The target is bS20, a bacterial protein of the small ribosomal subunit. Its site is a largely helical surface, rich in lysine and arginine, that includes a short loop.

Target sequence: MPNIASAKKRTRQNEKRRLKNQAEKSAIRTQEKKLRALVAEKKLEEAQKAQVQLSSLVDKAAKRNLVHKNAASRKKARTAQLVKKASAPAAT

Starting nanobody: QVQLQESGGGLVQAGGSLRLSCAASGRTSSIDDMGWFRQAPGKEREFVATIRWYDGSTYYTDSVKGRFTISRDNAKNTVYLQMNSLKPDDTAVYYCAATEFGFWRDYEPSDFDYWGQGTQVTVSS

A model of the two together, with the target as the first chain:
């Protein structure tokens, strides 16, 4: 029979980690929405700053193993390209 | 929005196989991950498998590794779950799910934005 006290401790640790993870996921989703809104409003200097902040949050999440490293890299590249395309002269 | 439609559920003997399909329609270009959850009677909906839309990376819950295979057909916007060596414990309603923010290592139902209606899988002994 598993130790009741040990199982209870693991349940509370799992819940604390889950809440921290959900808060970090929410912060990243919010920052990407902010970035995309700034790009849509053509506030490109602010969008560049928002993209840097998003990259920092994504890197922090990767260090905590909340995301896979290759997925974090792709998210950063995709959002950097979004800002780059919005800053370029009109495309053909 | 995205609409998801599951098919392929049914009744099967233990040791048998089933293949589930999930067709996505609507604004599918923004989907990062698609996958499967399942819910047995009286239990919480649990993660089964997911596939990353753009590179095909797959992730499985431990209890299905080696028996279930998730795959995709991007031309048809369809994800498949091949379920082999089925056990009575696999009996559940299987739900297709999709998310626009799918780069997480661990998935919970709250991480998914879109859900299908579910398809019943029943494995008899």
């Amino acid at each position: 029979m598993p130790n009741i006290a040990s199982a209870k401790k693991r349940t509370r640790q799992n819940e604390k980690r889950r809440l921290k993870n959900q808060a970090e996921k929410s912060a990243i989703r919010t920052q990407e929405k902010k970035l995309r809104a700034l790009v849509a409003e053509k506030k490109l200097e602010e969008a560049q700053k928002a993209q840097v902040q998003l990259s920092s949050l994504v890197d922090k999440a990767a260090k905590r193993n909340l995301v896979h490293k290759n997925a974090a890299s792709r998210k950063k590249a995709r959002t950097a390209q979004l800002v780059k395309k919005a800053s370029a002269p009109a495309a053909t | 929005q995205v609409q998801l439609q599951e098919s392929g559920g049914g009744l099967v003997q233990a040791g048998g196989s089933l293949r589930l399909s999930c067709a996505a329609s609507g604004r599918t270009s923004s989907i990062d991950d698609m996958g499967w959850f399942r819910q047995a009677p009286g239990k919480e909906r649990e993660f089964v498998a997911t596939i990353r839309w753009y590179d095909g990376s797959t992730y499985y819950t431990d209890s299905v590794k080696g028996r279930f295979t998730i795959s995709r057909d991007n031309a048809k916007n369809t994800v498949y779950l091949q379920m082999n060596s089925l056990k009575p414990d696999d009996t559940a309603v299987y739900y297709c799910a999709a998310t626009e923010f799918g780069f997480w290592r661990d998935y919970e139902p709250s991480d998914f934005d879109y859900w299908g209606q579910g398809t019943q899988v029943t494995v008899s002994s």

Both chains are numbered sequentially, without an antibody numbering scheme. All structures and binding outcomes here are predictions from computed models, not measurements. Each variant swaps binder residues in the template, meaning the best design so far, and is compared with it.

The first variant combines Trp104→Phe, Arg105→Asp and Glu108→Asp in CDR3. Trp104 lies against the target's Lys25, Ile28, Leu66 and Val67, Arg105 runs along its Asn65–His68 loop with hydrogen bonds, and Glu108 forms a salt bridge with its Arg18. The variant ranks worse. It cannot be placed reliably on the target, and no single swap can be blamed.

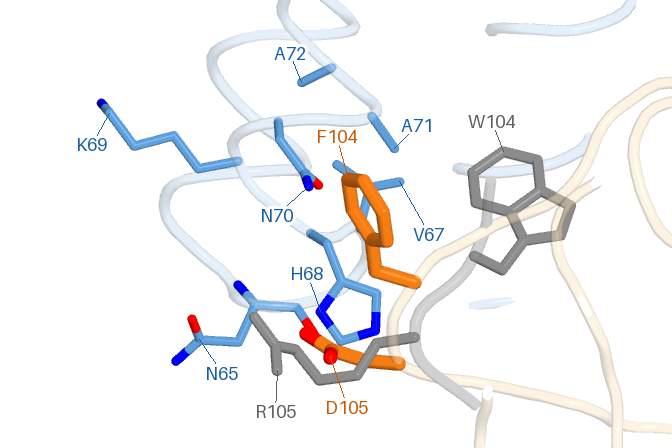
Trp104→Phe and Arg105→Asp, overlaid on the template's pose near target Asn65, Val67 and His68, with old side chains gray, new ones orange and target residues blue. Only one of the repeated predictions is pictured each time, with dashes for its possible hydrogen bonds; a bond that most other predictions lack is treated as absent in the text.

Tyr59→Gly in CDR2 is paired with Thr99→Arg in CDR3. Tyr59 touches and hydrogen-bonds to target His68, while Thr99 only grazes target Arg29. The ranking is about the same, and the template stays. Neither new residue keeps a consistent contact, and the salt bridge to Arg29 passes from binder Asp113 to Asp111. Tyr59 appears dispensable, unless the swaps offset each other.

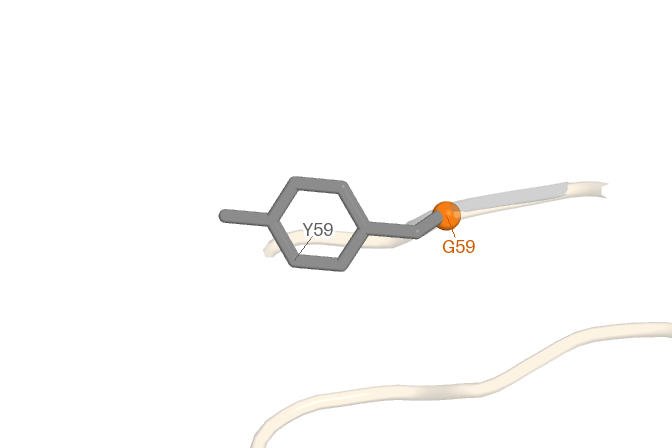
Tyr59→Gly, with the old binder overlaid on the new pose and no target residue near enough to draw.

Arg105→Met, Glu108→Phe and Asp111→Asn replace the arginine along the target loop and the acids paired with target Arg18 and Lys25. This combination ranks worse and has no dependable pose. Removing acids that face a basic surface is a plausible cost, though it cannot be separated from the loss of Arg105.

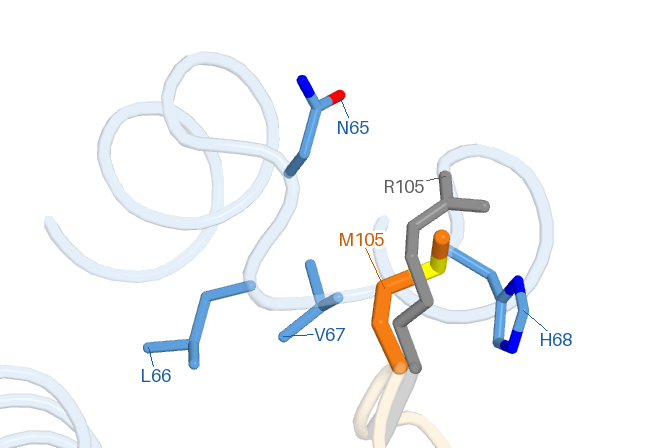
Arg105→Met beside target Asn65, Leu66, Val67 and His68.

Phe101→Tyr and Trp104→Glu alter two CDR3 aromatics. Phe101 rests against target Arg29 and Glu32, and Trp104 spans target Lys25, Ile28, Leu66 and Val67. The variant ranks far better and becomes the template.

The pose shifts. Tyr101 hydrogen-bonds to target Glu32 and also reaches Ile28 and Lys75. Glu104 lies along the target loop, taking over from Arg105 the backbone hydrogen bond to Leu66 and bonding to the backbone of His68. Binder Gly102 also pairs with the His68 backbone, and Phe103 moves from target Ala71 and Lys75 toward Lys25. The added hydroxyl may anchor CDR3 while loss of the bulky indole lets it settle differently, but the swaps share the credit.

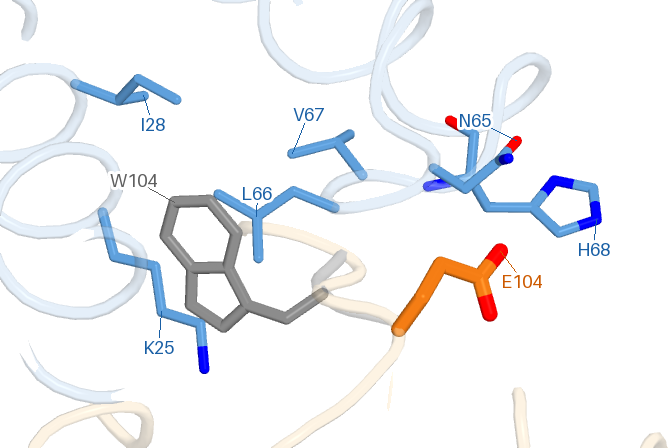
Trp104→Glu among target Lys25, Ile28 and the Asn65–His68 loop.

Phe103→Leu, Glu104→Trp and Arg105→Glu change a continuous stretch of CDR3. Phe103 contacts target Lys25 and Val67, Glu104 follows the loop, and Arg105 hydrogen-bonds to Lys25 and Asn65. The result ranks far worse, with no well-defined complex. The returning tryptophan may not fit the shifted arrangement, although either neighboring swap could be responsible.

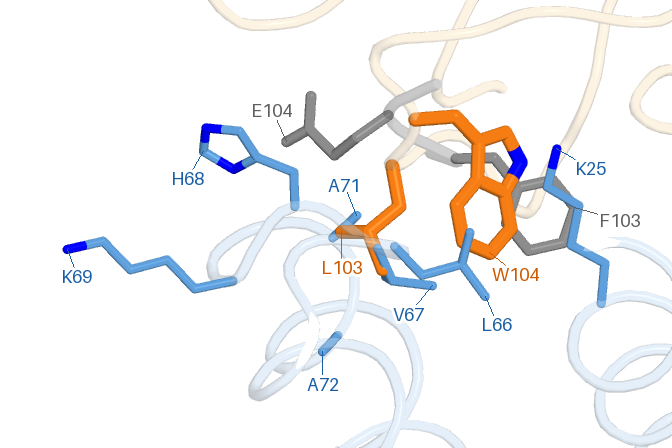
Glu104→Trp and Phe103→Leu, overlaid on the template's pose near target Lys25, Leu66, Val67 and His68.

Ile31→Thr changes a CDR1 residue that just brushes target Arg74. The ranking is essentially unchanged, and the swap is not kept. Threonine is equally peripheral, which probably explains why its greater polarity matters little.

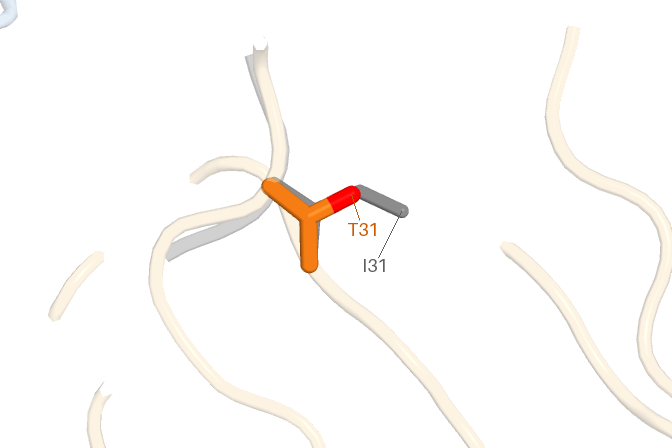
Ile31→Thr, with no target residue close enough to show.

Arg52→Phe replaces a CDR2 residue lying against target His68. It ranks better and is carried forward. Phe52 keeps that contact and extends to target Asn70 and Ala71, while binder Asp106 and Glu108 pick up contacts with target Gln22. The ring likely covers this patch more fully, and the swap removes a positive charge facing an already basic protein.

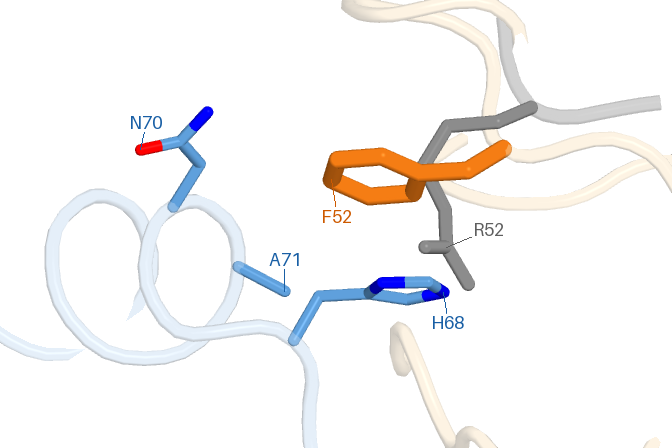
Arg52→Phe next to target His68, Asn70 and Ala71.

Arg105→Asp is now tested alone. The arginine lies against target Asn65 and Leu66, hydrogen-bonds to the Asn65 backbone, and uses its own backbone to bond to Lys25. The variant ranks worse. Asp105 keeps the backbone bond to Lys25, adds a salt bridge with it and hydrogen-bonds to target Asn21, but loses the loop contacts. Reach to the loop seems to count for more here than complementary charge.

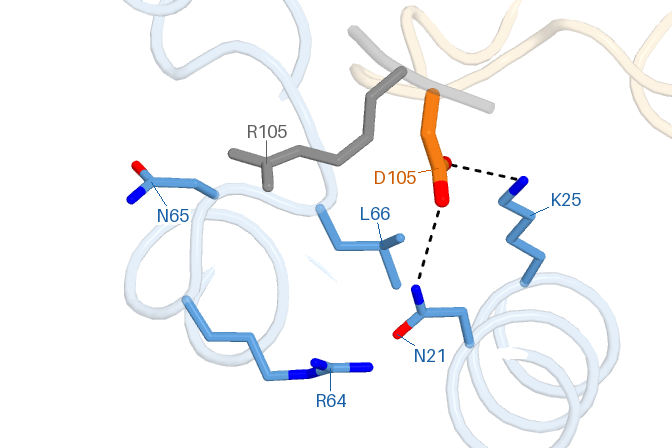
Arg105→Asp among target Asn21, Lys25, Asn65 and Leu66.

Phe103→Trp enlarges the ring that sits against target Lys25 and Val67. The two designs rank about level, so phenylalanine stays. Trp103 additionally reaches target Ile28 and Arg29, but binder Glu104 loses its hydrogen bond to the His68 backbone and Asp106 loses contact with Arg18. The gains and losses may cancel.

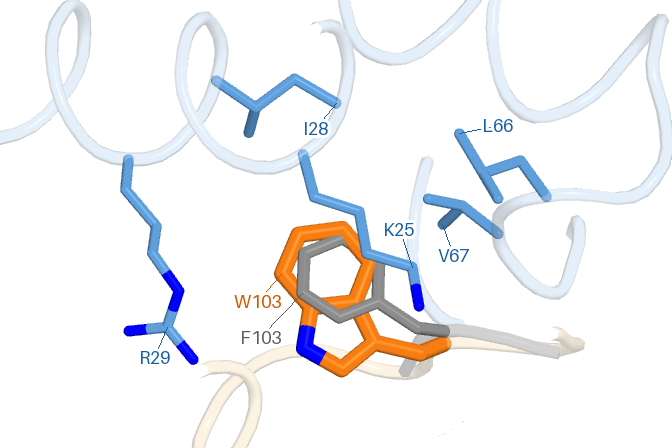
Phe103→Trp with target Lys25, Ile28, Arg29 and Val67.

Ser29→Gln and Asp32→Glu in CDR1 accompany Glu104→Leu. The backbone of Ser29 hydrogen-bonds to target Arg74 and Arg78, Asp32 forms a salt bridge with Arg74, and Glu104 lines the target loop. This variant ranks better and takes over as the template.

Gln29 keeps only the bond to Arg78. The longer binder Glu32 bridges both arginines and touches target Ala71, and binder Tyr54 gains a hydrogen bond to Arg78. Leu104 gives up the bond to His68 but retains the loop contacts and the backbone pairing with Leu66, so this position evidently needs no acid. Better pairing with the arginines is a likely contributor, though no swap is isolated.

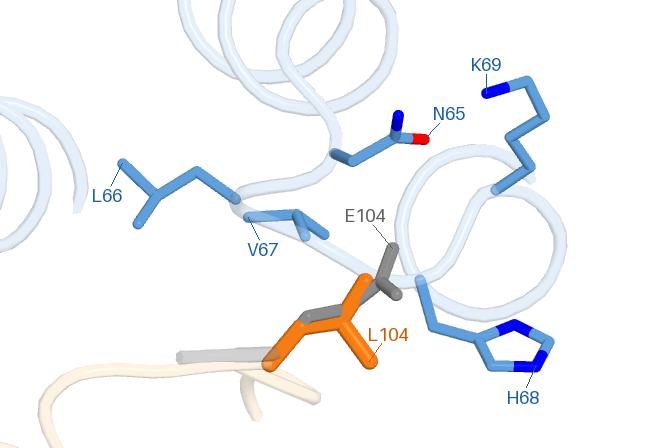
Glu104→Leu along target Asn65, Leu66, Val67 and His68.

Gln29→Asp, Phe52→Leu and Phe103→Asp involve every CDR. Gln29 bonds through its backbone to target Arg78, Phe52 covers target His68 and Ala71, and Phe103 meets target Lys25 and Val67. The ranking is far worse, and the modelled placement is uncertain. Losing both rings, and putting a charge where one met valine, may remove too much nonpolar contact.

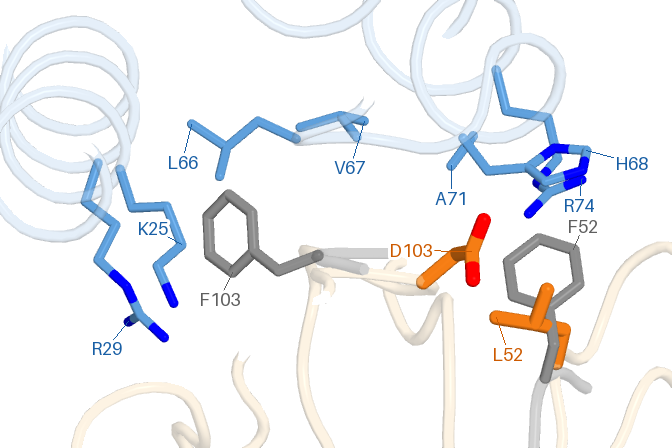
Phe103→Asp and Phe52→Leu near target Lys25, Val67, His68 and Ala71.

Tyr54→Phe removes a hydroxyl and Glu108→Asp shortens an acid. Tyr54 lies against target Arg74 and hydrogen-bonds to Arg78, while Glu108 pairs with target Arg18 and touches Gln22. The pair ranks far worse, yielding no trustworthy pose. Either swap could break a polar link, as phenylalanine cannot make the hydroxyl's bond and aspartate may fall short of Arg18.

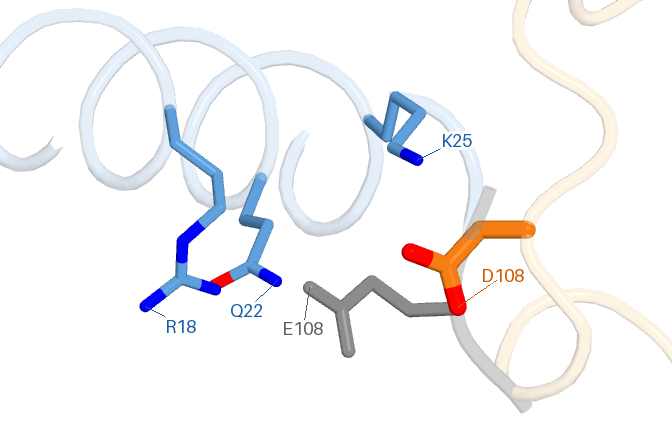
Glu108→Asp facing target Arg18, Gln22 and Lys25.

Binder Glu32→Asp is combined with Phe52→Asp. The glutamate bridges target Arg74 and Arg78, the phenylalanine contacts His68, and both touch Ala71. The variant ranks worse than the template. Each aspartate forms a salt bridge with Arg74, but their predecessors' contacts with Arg78, His68 and Ala71 are gone. Crowding acids around one arginine appears to be a poor substitute for that wider coverage.

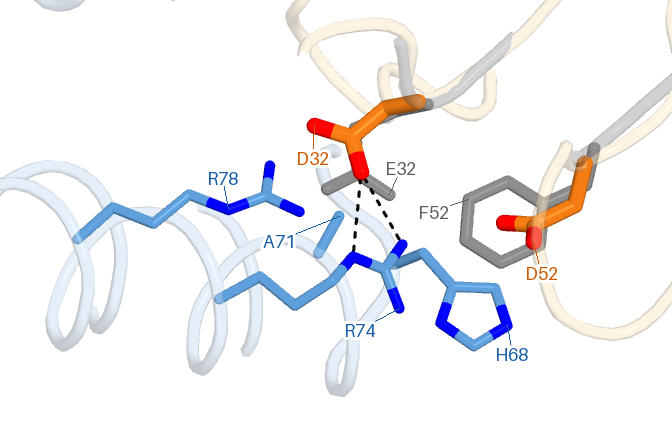
Binder Glu32→Asp and Phe52→Asp near target His68, Ala71, Arg74 and Arg78.

Ser30→Asp, Tyr101→Phe and Phe103→Pro come next. Ser30 has only marginal contact with target Arg78, Tyr101 hydrogen-bonds to target Glu32 amid Ile28, Arg29 and Lys75, and Phe103 rests on Lys25 and Val67. Together they rank far worse, and the binder finds no convincing position. The missing hydroxyl, the lost ring at 103 and proline's restricted backbone are all possible causes.

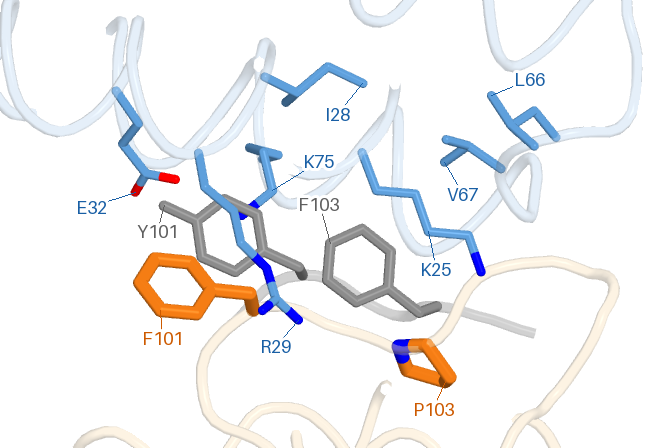
Tyr101→Phe and Phe103→Pro near target Lys25, Ile28, Arg29, Glu32, Val67 and Lys75.

Tyr101→Leu changes only the residue that contacts target Ile28, Arg29, Glu32 and Lys75. On its own, it ranks far worse. Leu101 still touches Ile28, Arg29 and Lys75 but loses Glu32 and its hydrogen bond. A hydrophobic side chain thus seems insufficient, although this swap does not distinguish the value of the ring from that of the hydroxyl.

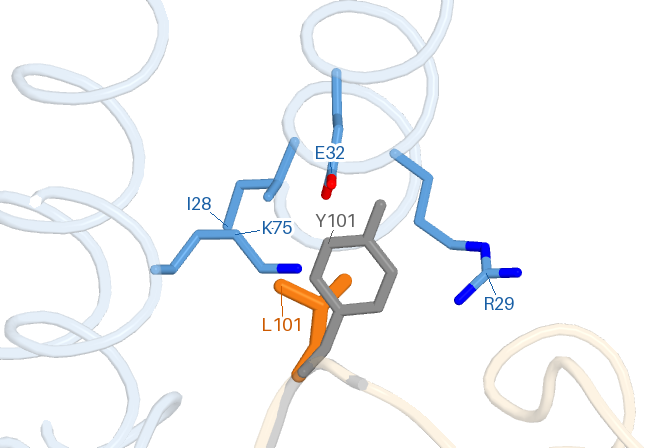
Tyr101→Leu among target Ile28, Arg29, Glu32 and Lys75.

Phe103→Glu puts an acid in place of the ring against target Lys25 and Val67. This single swap ranks far worse, leaving the pose unresolved. Although a lysine is nearby, the position probably needs a broad nonpolar face against valine and the lysine's hydrocarbon chain, consistent with the tolerance of tryptophan.

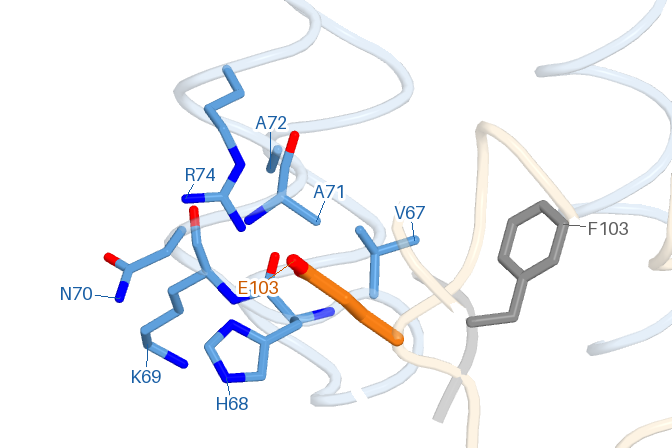
Phe103→Glu, overlaid on the template's pose near target Val67, His68, Ala71 and Arg74.

Tyr101→Asp is joined by Asp106→Tyr. Tyr101 holds its hydrogen bond to target Glu32 and the surrounding contacts, while Asp106 touches target Arg18 and hydrogen-bonds to Asn21 and Lys25. The outcome is a far worse ranking. Asp101 forms salt bridges with target Arg29 and Lys75 but sits close to the like-charged Glu32. Tyr106 trades the Asn21 bond for one to target Arg17, and binder Tyr54 loses its bond to Arg78. Repulsion and the missing ring at 101 plausibly outweigh the new salt bridges, though the second swap may contribute.

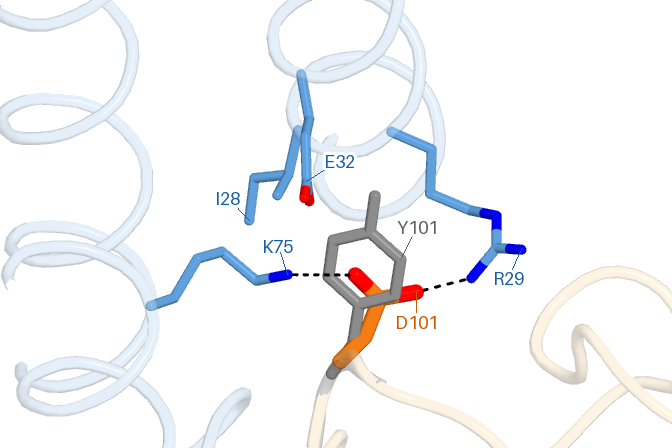
Tyr101→Asp with target Ile28, Arg29, Glu32 and Lys75.

Tyr101→Asn, Gly102→Glu and Glu108→Leu replace the tyrosine bonded to target Glu32, the glycine paired with the His68 backbone and the acid paired with Arg18. This variant ranks far worse and produces no credible complex. Losing the tyrosine could suffice, given the leucine result, but a side chain at 102 may also crowd the loop, and Leu108 cannot form a salt bridge.

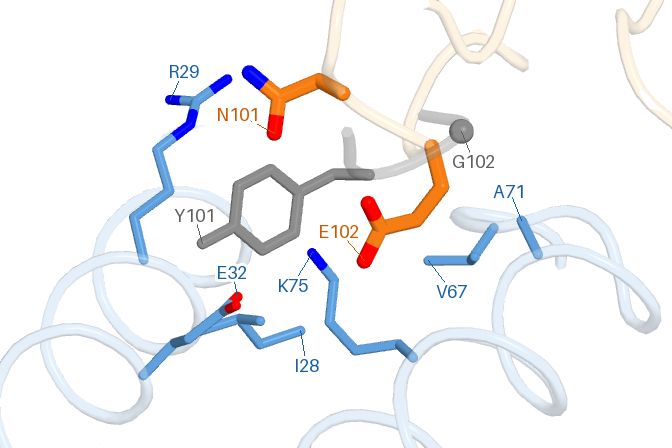
Tyr101→Asn and Gly102→Glu near target Ile28, Arg29, Glu32, Val67 and Lys75.

The best design overall carries Ser29→Gln, Asp32→Glu, Arg52→Phe, Phe101→Tyr and Trp104→Leu, the last reached by way of glutamate. It ranks far better than the starting nanobody, and its interface is predicted with confidence.

Final nanobody: QVQLQESGGGLVQAGGSLRLSCAASGRTQSIEDMGWFRQAPGKEREFVATIFWYDGSTYYTDSVKGRFTISRDNAKNTVYLQMNSLKPDDTAVYYCAATEYGFLRDYEPSDFDYWGQGTQVTVSS

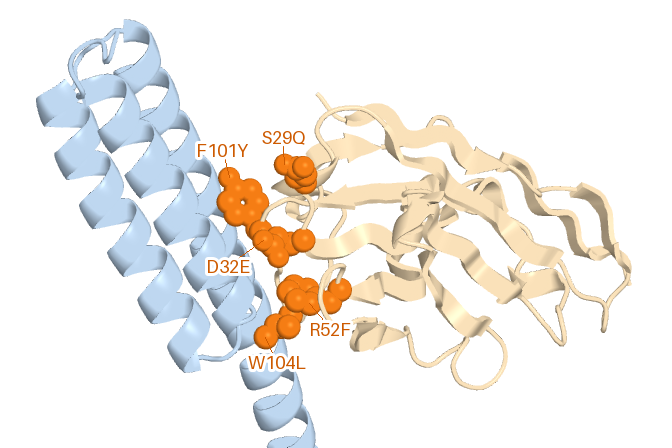
The whole final complex, with the target pale blue, the binder pale orange and side chains that differ from the start shown as orange spheres.

The predictions favor a binder whose CDR3 brings aromatic side chains to the target's helices and pairs its backbone with the Asn65–His68 loop. Single swaps support tyrosine at binder position 101, which bonds to target Glu32; phenylalanine or tryptophan at 103, against Lys25 and Val67; and arginine at 105, long enough to reach Asn65 and Leu66. They also support phenylalanine at 52 in CDR2, over His68 and Ala71. In the favored pose, Gly102 and either leucine or glutamate at 104 supply the backbone pairing.

Around this core, the models favor polar partners for the target's basic residues, on evidence from combined swaps and contacts alone. Binder Glu32 and Tyr54 engage Arg74 and Arg78, while Glu108, Asp111 and Asp113 meet Arg18, Lys25 and Arg29. Binder positions 31, 59 and 99 appear less demanding.

The changes to avoid, by these predictions, are removing the rings at 52, 101 and 103, shortening side chains that reach their partners, and adding acids merely because the target is basic. Variants with aspartate at 52, 101 or 105 all gain salt bridges and still rank lower, apparently because a charge pair does not replace a close fit.